Scientist: The target is an antirestriction protein with this sequence: MTQRCMFRQDDSCHWYLVPEAECRRFDELCALITGELEPDSEEWFDAICEFDNSYGHLRCGHPSNYVITAH

The starting binder is an antibody Fv: VH: QVQLVQSGAEVKKPGASVKVSCKGSGYILTDNYIHWVRQAPGQRLEWIGEIRGYGDDTKYNQKFKGRVTLTVDISASTAYMELSSLRSEDTAVYYCARDIVGIEPGIWGQGTLVTVSS VL: DVVMTQSPLSLPVTPGEPASISCRSSQSLVNLDDYNNLNWYLQKPGQSPQLLIYGASKRFSGVPDRFSGSGSGTDFTLKISRVEAEDVGVYYCMQERDSPYTFGQGTKVEIK

Predicted starting complex, target first:
């Protein structure tokens, strides 16, 4: 079973390997957390919880540390 | 409203241990780094270490290695710092701080005063 | 360990005037993505530190635009364009490039 994933970067330059279908939500949550929501609001905290639960385990190294091979 | 709540002040004798808790609102505390930082009276902030429970990644300031243990209870959304073999120079306010994936941490606990006196 | 050196250590200011705080690191804080691992914090009297600036120049959400950060590599500056009474406290720079993460000595900003 093969899943397409994309390298995505958060606003503090950490890298994640995110399923293609989730990249839009990843970017949306970053924007909500860093700029759109009021710090310490329930909505802000909920966005952080969703981000961590959804993407925290997808944290990866810098893309240059990986070897890309064609299959 | 503060999102990290630390345990109350402690008074300890030299040679004892102290365990400070840091409870986060919700269940995500363990998916990112929790930092521990202290501030002795009149001194600069001093980083003790960090823990990411999800990835089993723990780093200690070598100054404290061997005396400090960082742990996380995922089900309780609580991080802990235990400092052993206490000395008078360990008297300080101890802070936990959240390193949030997607944002640098701006969330600090209220601090826990630990006083070590004979 | 990366040594962080702030100047000045004490900064009395007149309200409405600008303030500038320097932070110098003993090693470059730039990573592979040209991100500077330098944060600025304010500790108001009797309070926990609060994040102002991350990545040397990015304002954290809710921080007034009178605060700005600049610099790269080893030399960094925090500026307050017009100091207000609520800006008093101790300002710290902190590096997150290399473990152990380290803070500057602090710059105490106070009204003169």
């Amino acid at each position: 079973m093969t899943q397409r994933c994309m390298f995505r970067q958060d606003d503090s330059c950490h890298w994640y390997l995110v399923p293609e279908a989730e990249c839009r939500r990843f970017d949306e949550l970053c924007a909500l957390i860093t700029g759109e929501l009021e710090p310490d609001s329930e909505e802000w905290f909920d966005a952080i919880c969703e981000f961590d639960n959804s993407y925290g385990h997808l944290r990866c190294g810098h893309p240059s540390n990986y070897v890309i091979t064609a299959h | 409203q503060v999102q990290l709540v630390q345990s109350g002040a402690e008074v300890k004798k030299p040679g004892a241990s102290v365990k400070v808790s840091c409870k986060g609102s919700g269940y995500i505390l363990t998916d990112n780094y929790i930092h521990w930082v202290r501030q002795a009276p009149g001194q600069r902030l001093e980083w003790i270490g960090e823990i990411r429970g999800y990835g089993d990644d723990t780093k200690y300031n070598q100054k404290f290695k061997g005396r400090v243990t960082l742990t996380v209870d995922i089900s309780a959304s609580t991080a802990y710092m235990e400092l052993s073999s206490l000395r008078s120079e360990d008297t300080a306010v101890y802070y936990c701080a959240r390193d949030i994936v997607g944002i640098e941490p701006g969330i600090w606990g209220q601090g826990t005063l630990v006083t070590v006196s004979s | 360990d990366v040594v962080m050196t702030q100047s000045p250590l004490s900064l009395p200011v007149t309200p409405g005037e600008p303030a500038s705080i320097s932070c110098r690191s003993s090693q470059s804080l730039v990573n592979l993505d040209d991100y500077n691992n330098l944060n600025w914090y304010l500790q108001k009297p009797g309070q926990s530190p609060q994040l102002l600036i991350y990545g040397a120049s990015k304002r954290f959400s809710g921080v007034p635009d009178r605060f700005s950060g600049s610099g790269s590599g080893t030399d960094f500056t925090l500026k307050i364009s017009r100091v207000e009474a609520e800006d008093v406290g101790v300002y710290y720079c902190m590096q997150e490039r290399d473990s152990p993460y380290t803070f500057g000595q602090g710059t105490k900003v106070e009204i003169k």

Where do they meet?

Colleague: Every structure and outcome here is a computed prediction, untested by experiment. Binder residues carry H: or L: for the heavy or light chain, numbered sequentially along each, and target residues have no prefix.

In CDR-H3, H:I100, H:V101 and H:I107 cover a helical patch of W44, I48 and F51, while H:R98 forms a salt bridge with D52. The light chain's CDR-L1 meets Q9, S12, C13, W15 and H62, and L:Y54 and L:K58 hydrogen-bond to D11.

Scientist: The first trial swaps R to A at position H:52, in CDR-H2, where the arginine only grazes G56 and H57. What happens?

Colleague: Predicted affinity is about the same, so the start remains the running best. Alanine makes no lasting contact, which suggests the arginine contributes little at this stage.

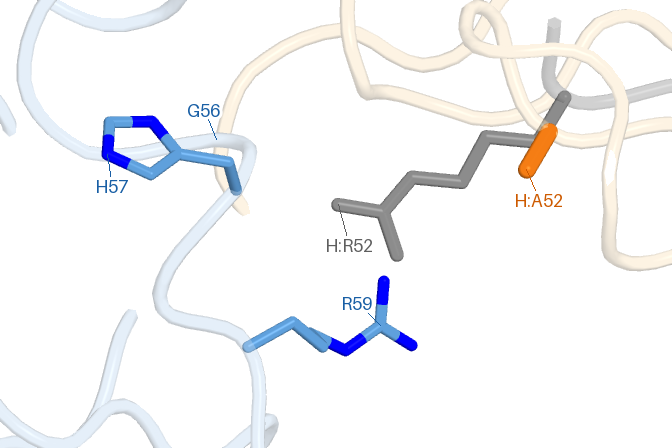
R to A at position H:52, with the old side chain gray, the new one orange, and target residues G56, H57 and R59 blue. Only one of the repeated predictions is pictured each time, with dashes for its possible hydrogen bonds; some don't hold up in repeat predictions, and the text doesn't count them.

Scientist: What about D to M at position L:33? That CDR-L1 aspartate hydrogen-bonds to Q9, W15 and H62 and rests against W15.

Colleague: The variant is predicted to bind worse and is dropped. Its placement is too uncertain to read contacts from, but methionine probably cannot replace a carboxylate that accepts several hydrogen bonds.

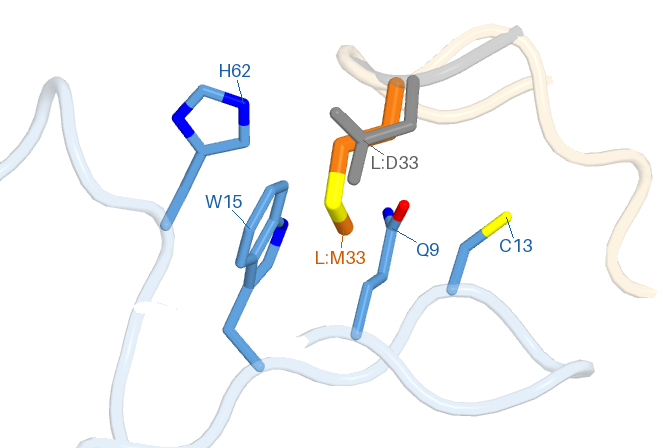
D to M at position L:33, with Q9, C13, W15 and H62.

Scientist: Next come I to Y at position H:28 and I to F at position H:100. The first isoleucine, in CDR-H1, brushes D52 and N53, and the second lies against W44 and I48.

Colleague: The pair underperforms in silico and is discarded. No reliable binding geometry emerges. An aromatic ring may crowd the helical patch, though either swap could be responsible.

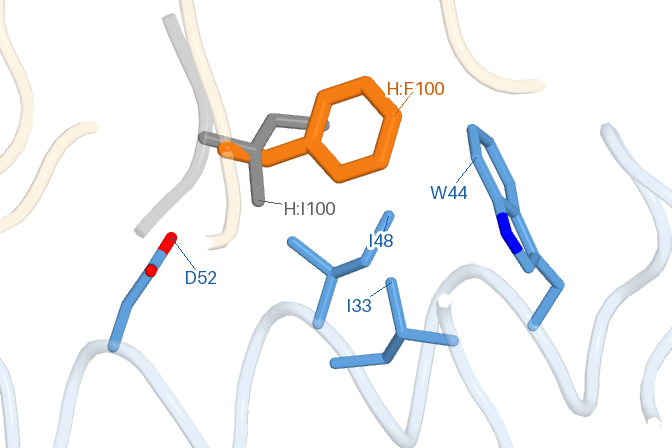
I to F at position H:100, with I33, W44, I48 and D52.

Scientist: And R to Q at position H:52, with I to L at position H:103 in CDR-H3? The arginine skims G56 and H57, and the isoleucine skims S12 and T34.

Colleague: The modelled interaction hardly changes, and neither is kept. Glutamine finds no steady partner, while leucine just reaches S12. Both positions seem peripheral in this design.

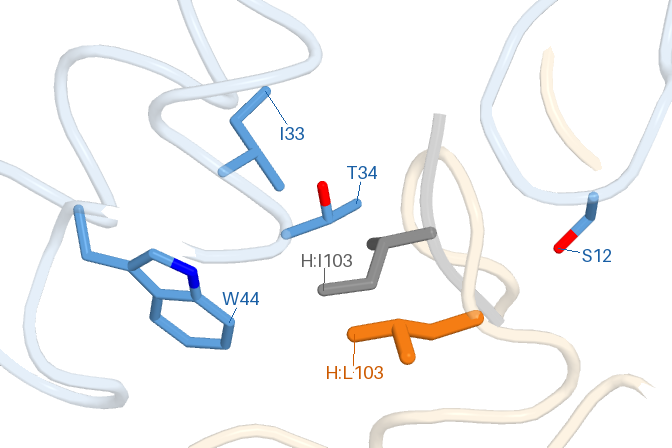
I to L at position H:103, with S12, I33, T34 and W44.

Scientist: How about I to T at position H:28, with D to G at position L:34? The isoleucine lightly touches D52 and N53, and the CDR-L1 aspartate has no consistent contact.

Colleague: This design performs about level with the start, which stays the running best. Threonine grazes N53 and glycine stays clear of the target, so apparently little is gained or lost.

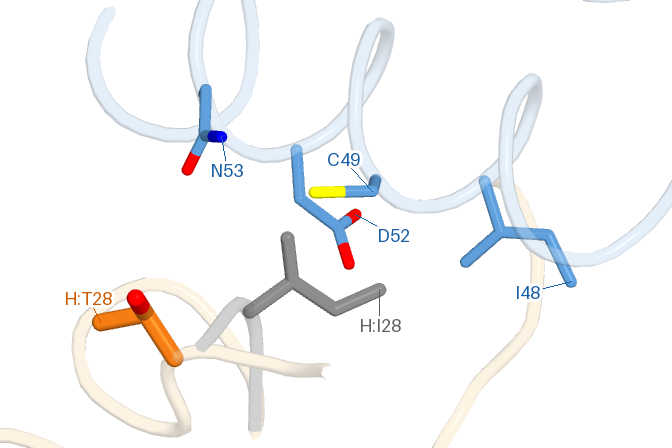
I to T at position H:28, with I48, C49, D52 and N53.

Scientist: Take D to K at position H:31, in CDR-H1, and I to Y at position H:103. The aspartate brushes D52, N53 and G56, and the isoleucine brushes S12 and T34.

Colleague: Predicted affinity holds roughly steady, and neither swap carries forward. Lysine lies against D52 and N53 and hydrogen-bonds to the N53 backbone. Tyrosine meets T34, and H:E104 gains packing and a hydrogen bond with the target's H14. The contacts don't explain why these additions bring no benefit.

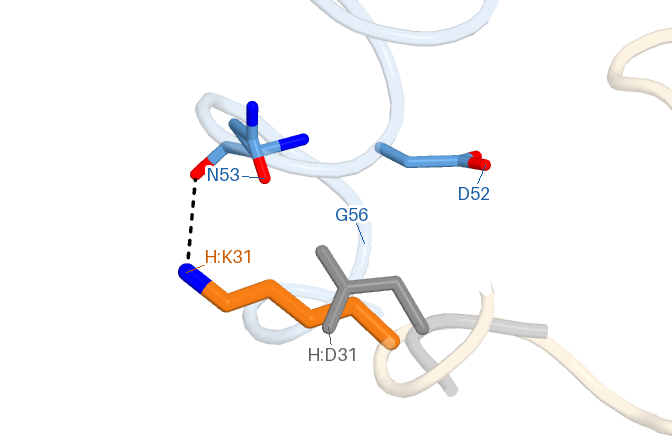
D to K at position H:31, with D52, N53 and G56.

Scientist: What if I to T at position H:28 comes with D to G at position H:31? Both old residues graze D52 and N53, and the aspartate also reaches G56.

Colleague: That combination is predicted to bind better and becomes the running best. Contacts remain faint, threonine with C49 and D52, and glycine with D52, G56 and H57. Removing a negative charge near D52 might help, but the lysine variant did that without a gain, so glycine's small size or backbone freedom may matter. The threonine brought no gain in its earlier pairing, but glycine is untested alone, so the credit belongs to the pair.

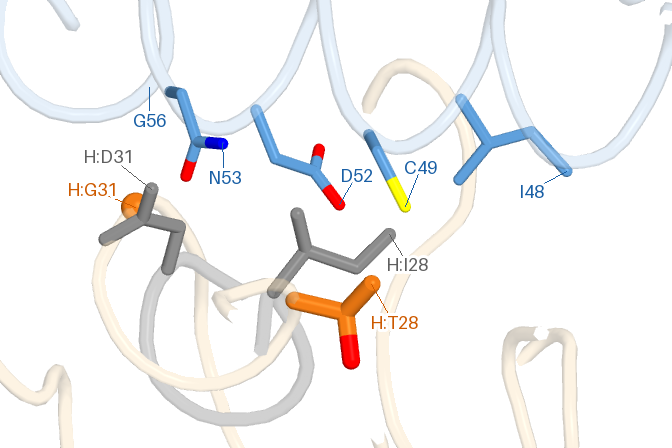
D to G at position H:31 and I to T at position H:28, with I48, C49, D52, N53 and G56.

Scientist: From there, what about T to N at position H:30 and G to T at position H:53? The CDR-H1 threonine just reaches N53, and the CDR-H2 glycine has no steady partner.

Colleague: There is no real change in silico, so both are left behind. Asparagine brushes D52, the new threonine stays off the target, and H:N32 loses its hydrogen bond to D52. That bond may be worth little.

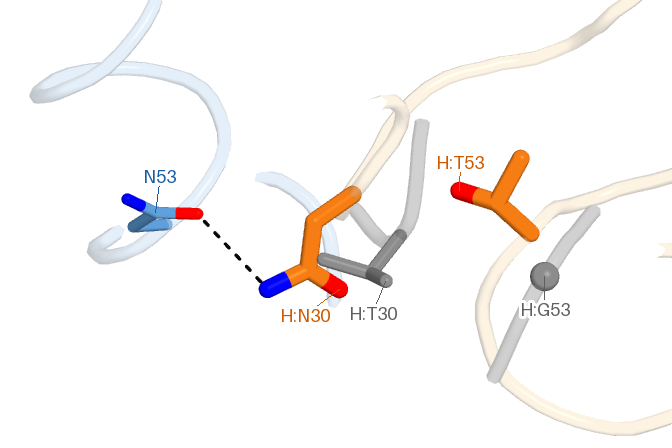
T to N at position H:30 and G to T at position H:53, with N53.

Scientist: Now G to T at position H:53 is paired with G to A at position H:106, in CDR-H3. Neither glycine makes a lasting target contact.

Colleague: Predicted affinity increases, and both swaps join the running best. Neither new side chain engages the target. Elsewhere, L:S61 gains a hydrogen bond to the I33 backbone, while H:V101 loses packing against D10 and L:F60 against W44. These shifts offer no clear explanation. Replacing glycines may steady the loops, though neither swap is isolated.

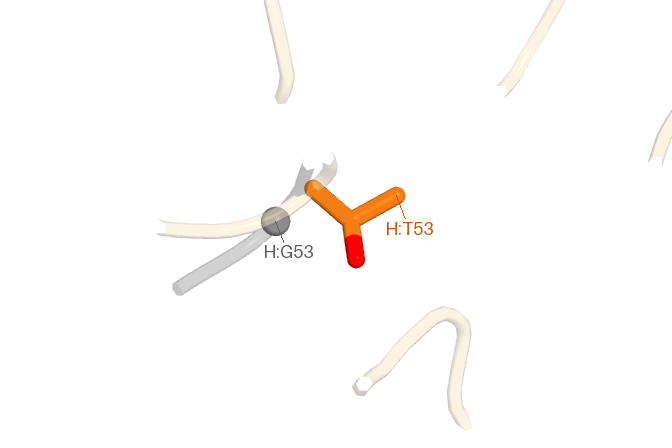
G to T at position H:53, with no target residue close enough to draw.

Scientist: What does N to I at position H:32 do? This CDR-H1 asparagine hydrogen-bonds to D52.

Colleague: The modelled interaction gets stronger, and the swap is kept. Isoleucine now rests against D52, H:V2 shifts from F45 to W44, and H:E104 packs against the target's H14. Since D52 has a charged partner in H:R98, a snug nonpolar neighbor may be more useful than another hydrogen bond that competes with water.

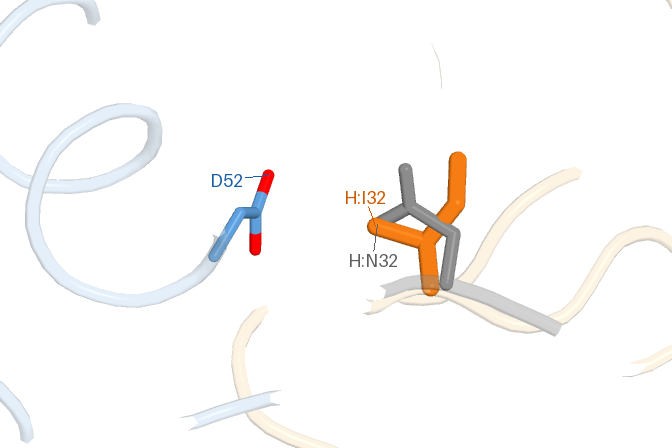
N to I at position H:32, with D52.

Scientist: Consider G to H at position H:102 and L to Y at position L:32. The CDR-H3 glycine's backbone hydrogen-bonds to the target's S12 and H14, and the CDR-L1 leucine leans on H62.

Colleague: This design is predicted to bind far worse and is set aside. It has no dependable docked arrangement. Histidine may leave the loop too little room for its backbone bonds, or tyrosine may fit poorly against H62. The trial cannot separate them.

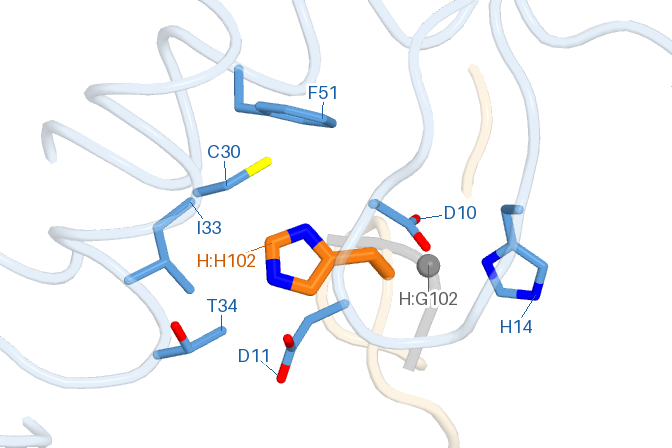
G to H at position H:102, with D10, D11, H14, C30, I33, T34 and F51.

Scientist: And L to I at position L:32, with E to S at position L:96? The leucine contacts H62, while the CDR-L3 glutamate has no regular partner on the target.

Colleague: The result roughly matches the running best in silico, and neither is adopted. Isoleucine still covers H62 and serine makes no steady contact, so a similar aliphatic side chain seems acceptable at L:32.

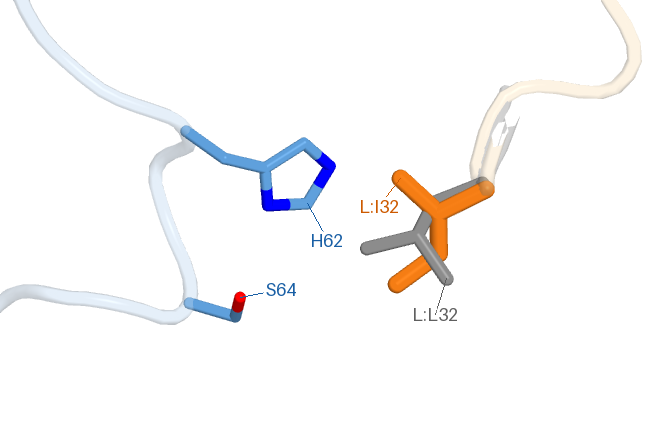
L to I at position L:32, with H62 and S64.

Scientist: What about T to N at position H:30 alone? The threonine now hydrogen-bonds to N53.

Colleague: Predicted binding is much the same, so threonine stays. Asparagine preserves the bond to N53, suggesting that either small polar residue serves. H:Y54 loses its packing and backbone hydrogen bond with G56, at no evident net cost.

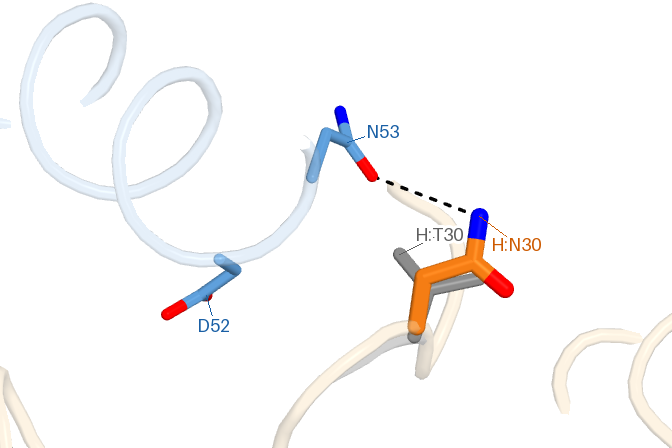
T to N at position H:30, with D52 and N53.

Scientist: Then there is Y to P at position H:33, where the CDR-H1 tyrosine lies against R59.

Colleague: Predicted affinity decreases sharply, and tyrosine is retained. Proline scarcely reaches R59, and H:E104 loses its salt bridge to that arginine. H:V2 slides from W44 to F45, which H:Q1 also meets, and H:Y27 moves from F45 to C49. The ring probably helps position R59, and proline may also distort the loop.

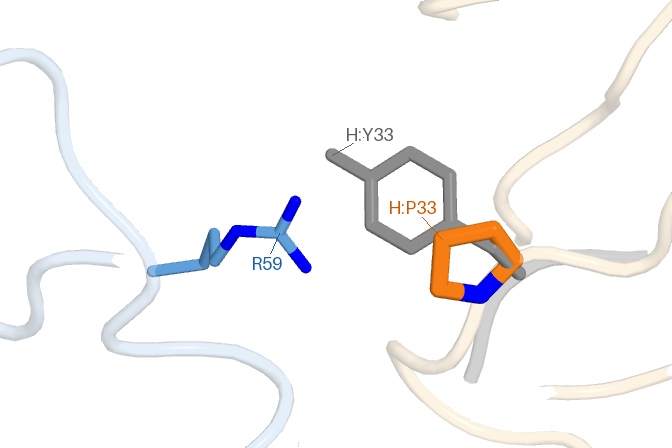
Y to P at position H:33, with R59.

Scientist: What of T to I at position H:28 and G to D at position H:31, restoring the starting residues? The threonine skims N53, and the glycine skims D52, G56 and H57.

Colleague: The modelled interaction gets much weaker, so the running best stands. Isoleucine has no stable contact, and aspartate presses against G56 and H57. H:Y54 loses its packing and hydrogen bond with G56, whose backbone bonds to H:R52 instead. The same H:Y54 loss was tolerated earlier, so a likelier cause is unwelcome bulk and charge near D52, though the two swaps remain entangled.

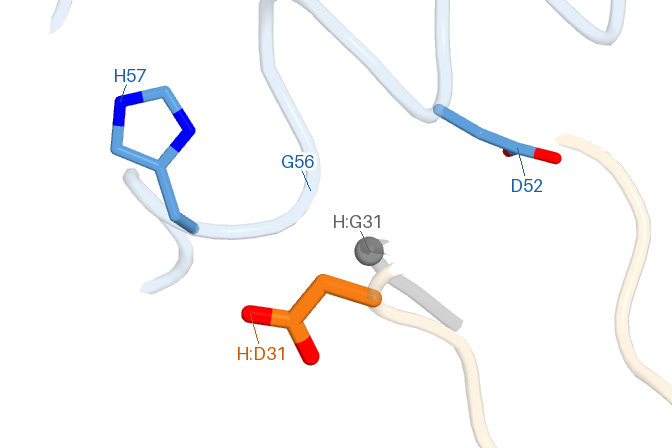
G to D at position H:31, with D52, G56 and H57.

Scientist: How does D to E at position L:98 fare? This CDR-L3 aspartate makes no sustained target contact.

Colleague: Predicted affinity is essentially unchanged, and the swap is not taken. Glutamate also stays off the target, which probably explains the tolerance, although L:D33 loses its packing against C13.

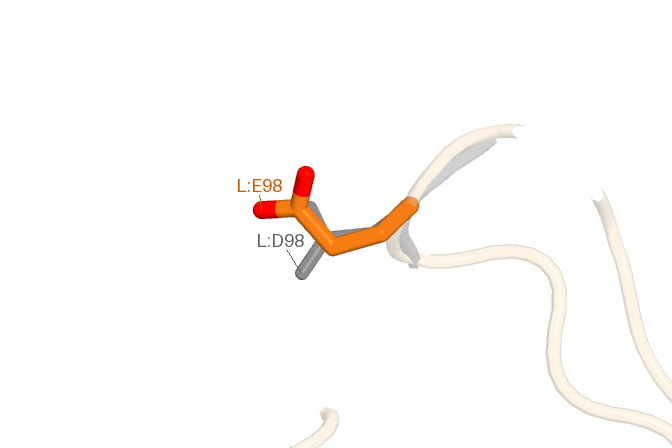
D to E at position L:98, with no target residue close enough to draw.

Scientist: Which design is best overall?

Colleague: The one carrying I to T at position H:28, D to G at H:31, N to I at H:32, G to T at H:53 and G to A at H:106. It is predicted to bind far better than the start, with a confidently modelled interface. Its sequence is: VH: QVQLVQSGAEVKKPGASVKVSCKGSGYTLTGIYIHWVRQAPGQRLEWIGEIRTYGDDTKYNQKFKGRVTLTVDISASTAYMELSSLRSEDTAVYYCARDIVGIEPAIWGQGTLVTVSS VL: DVVMTQSPLSLPVTPGEPASISCRSSQSLVNLDDYNNLNWYLQKPGQSPQLLIYGASKRFSGVPDRFSGSGSGTDFTLKISRVEAEDVGVYYCMQERDSPYTFGQGTKVEIK

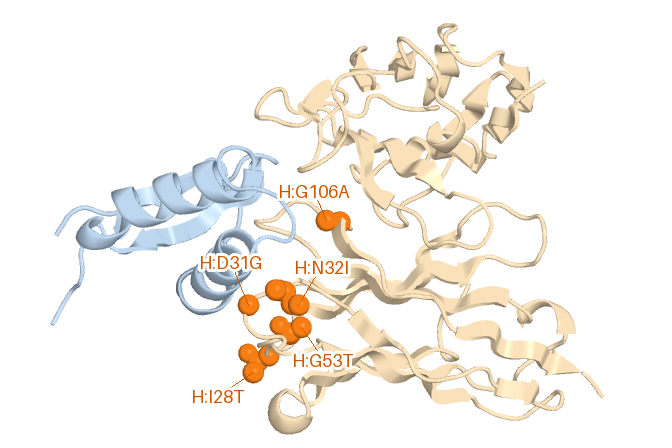
The whole final complex, with the target pale blue, the binder pale orange, and side chains that differ from the start as orange spheres.

Scientist: So what does this target want from a binder?

Colleague: The predictions favor nonpolar cover for its helices, with H:I100 on I48, H:V101 on C30, I33 and F51, H:Y27 on F45 and H:V2 on W44. Salt bridges join H:R98 to D52, H:E104 to R59 and L:K58 to D11. Those roles rest mostly on modelled contacts. Single swaps give firmer support to aspartate at L:33 for Q9, W15 and H62, tyrosine at H:33 for R59, and isoleucine at H:32 beside D52.

Paired swaps favor threonine at H:28 with glycine at H:31, and threonine at H:53 with alanine at H:106. They also suggest keeping glycine at H:102 and an aliphatic residue at L:32. The predictions disfavor methionine at L:33, proline at H:33, restoring isoleucine and aspartate at H:28 and H:31, and adding rings together at H:28 and H:100 or at H:102 and L:32.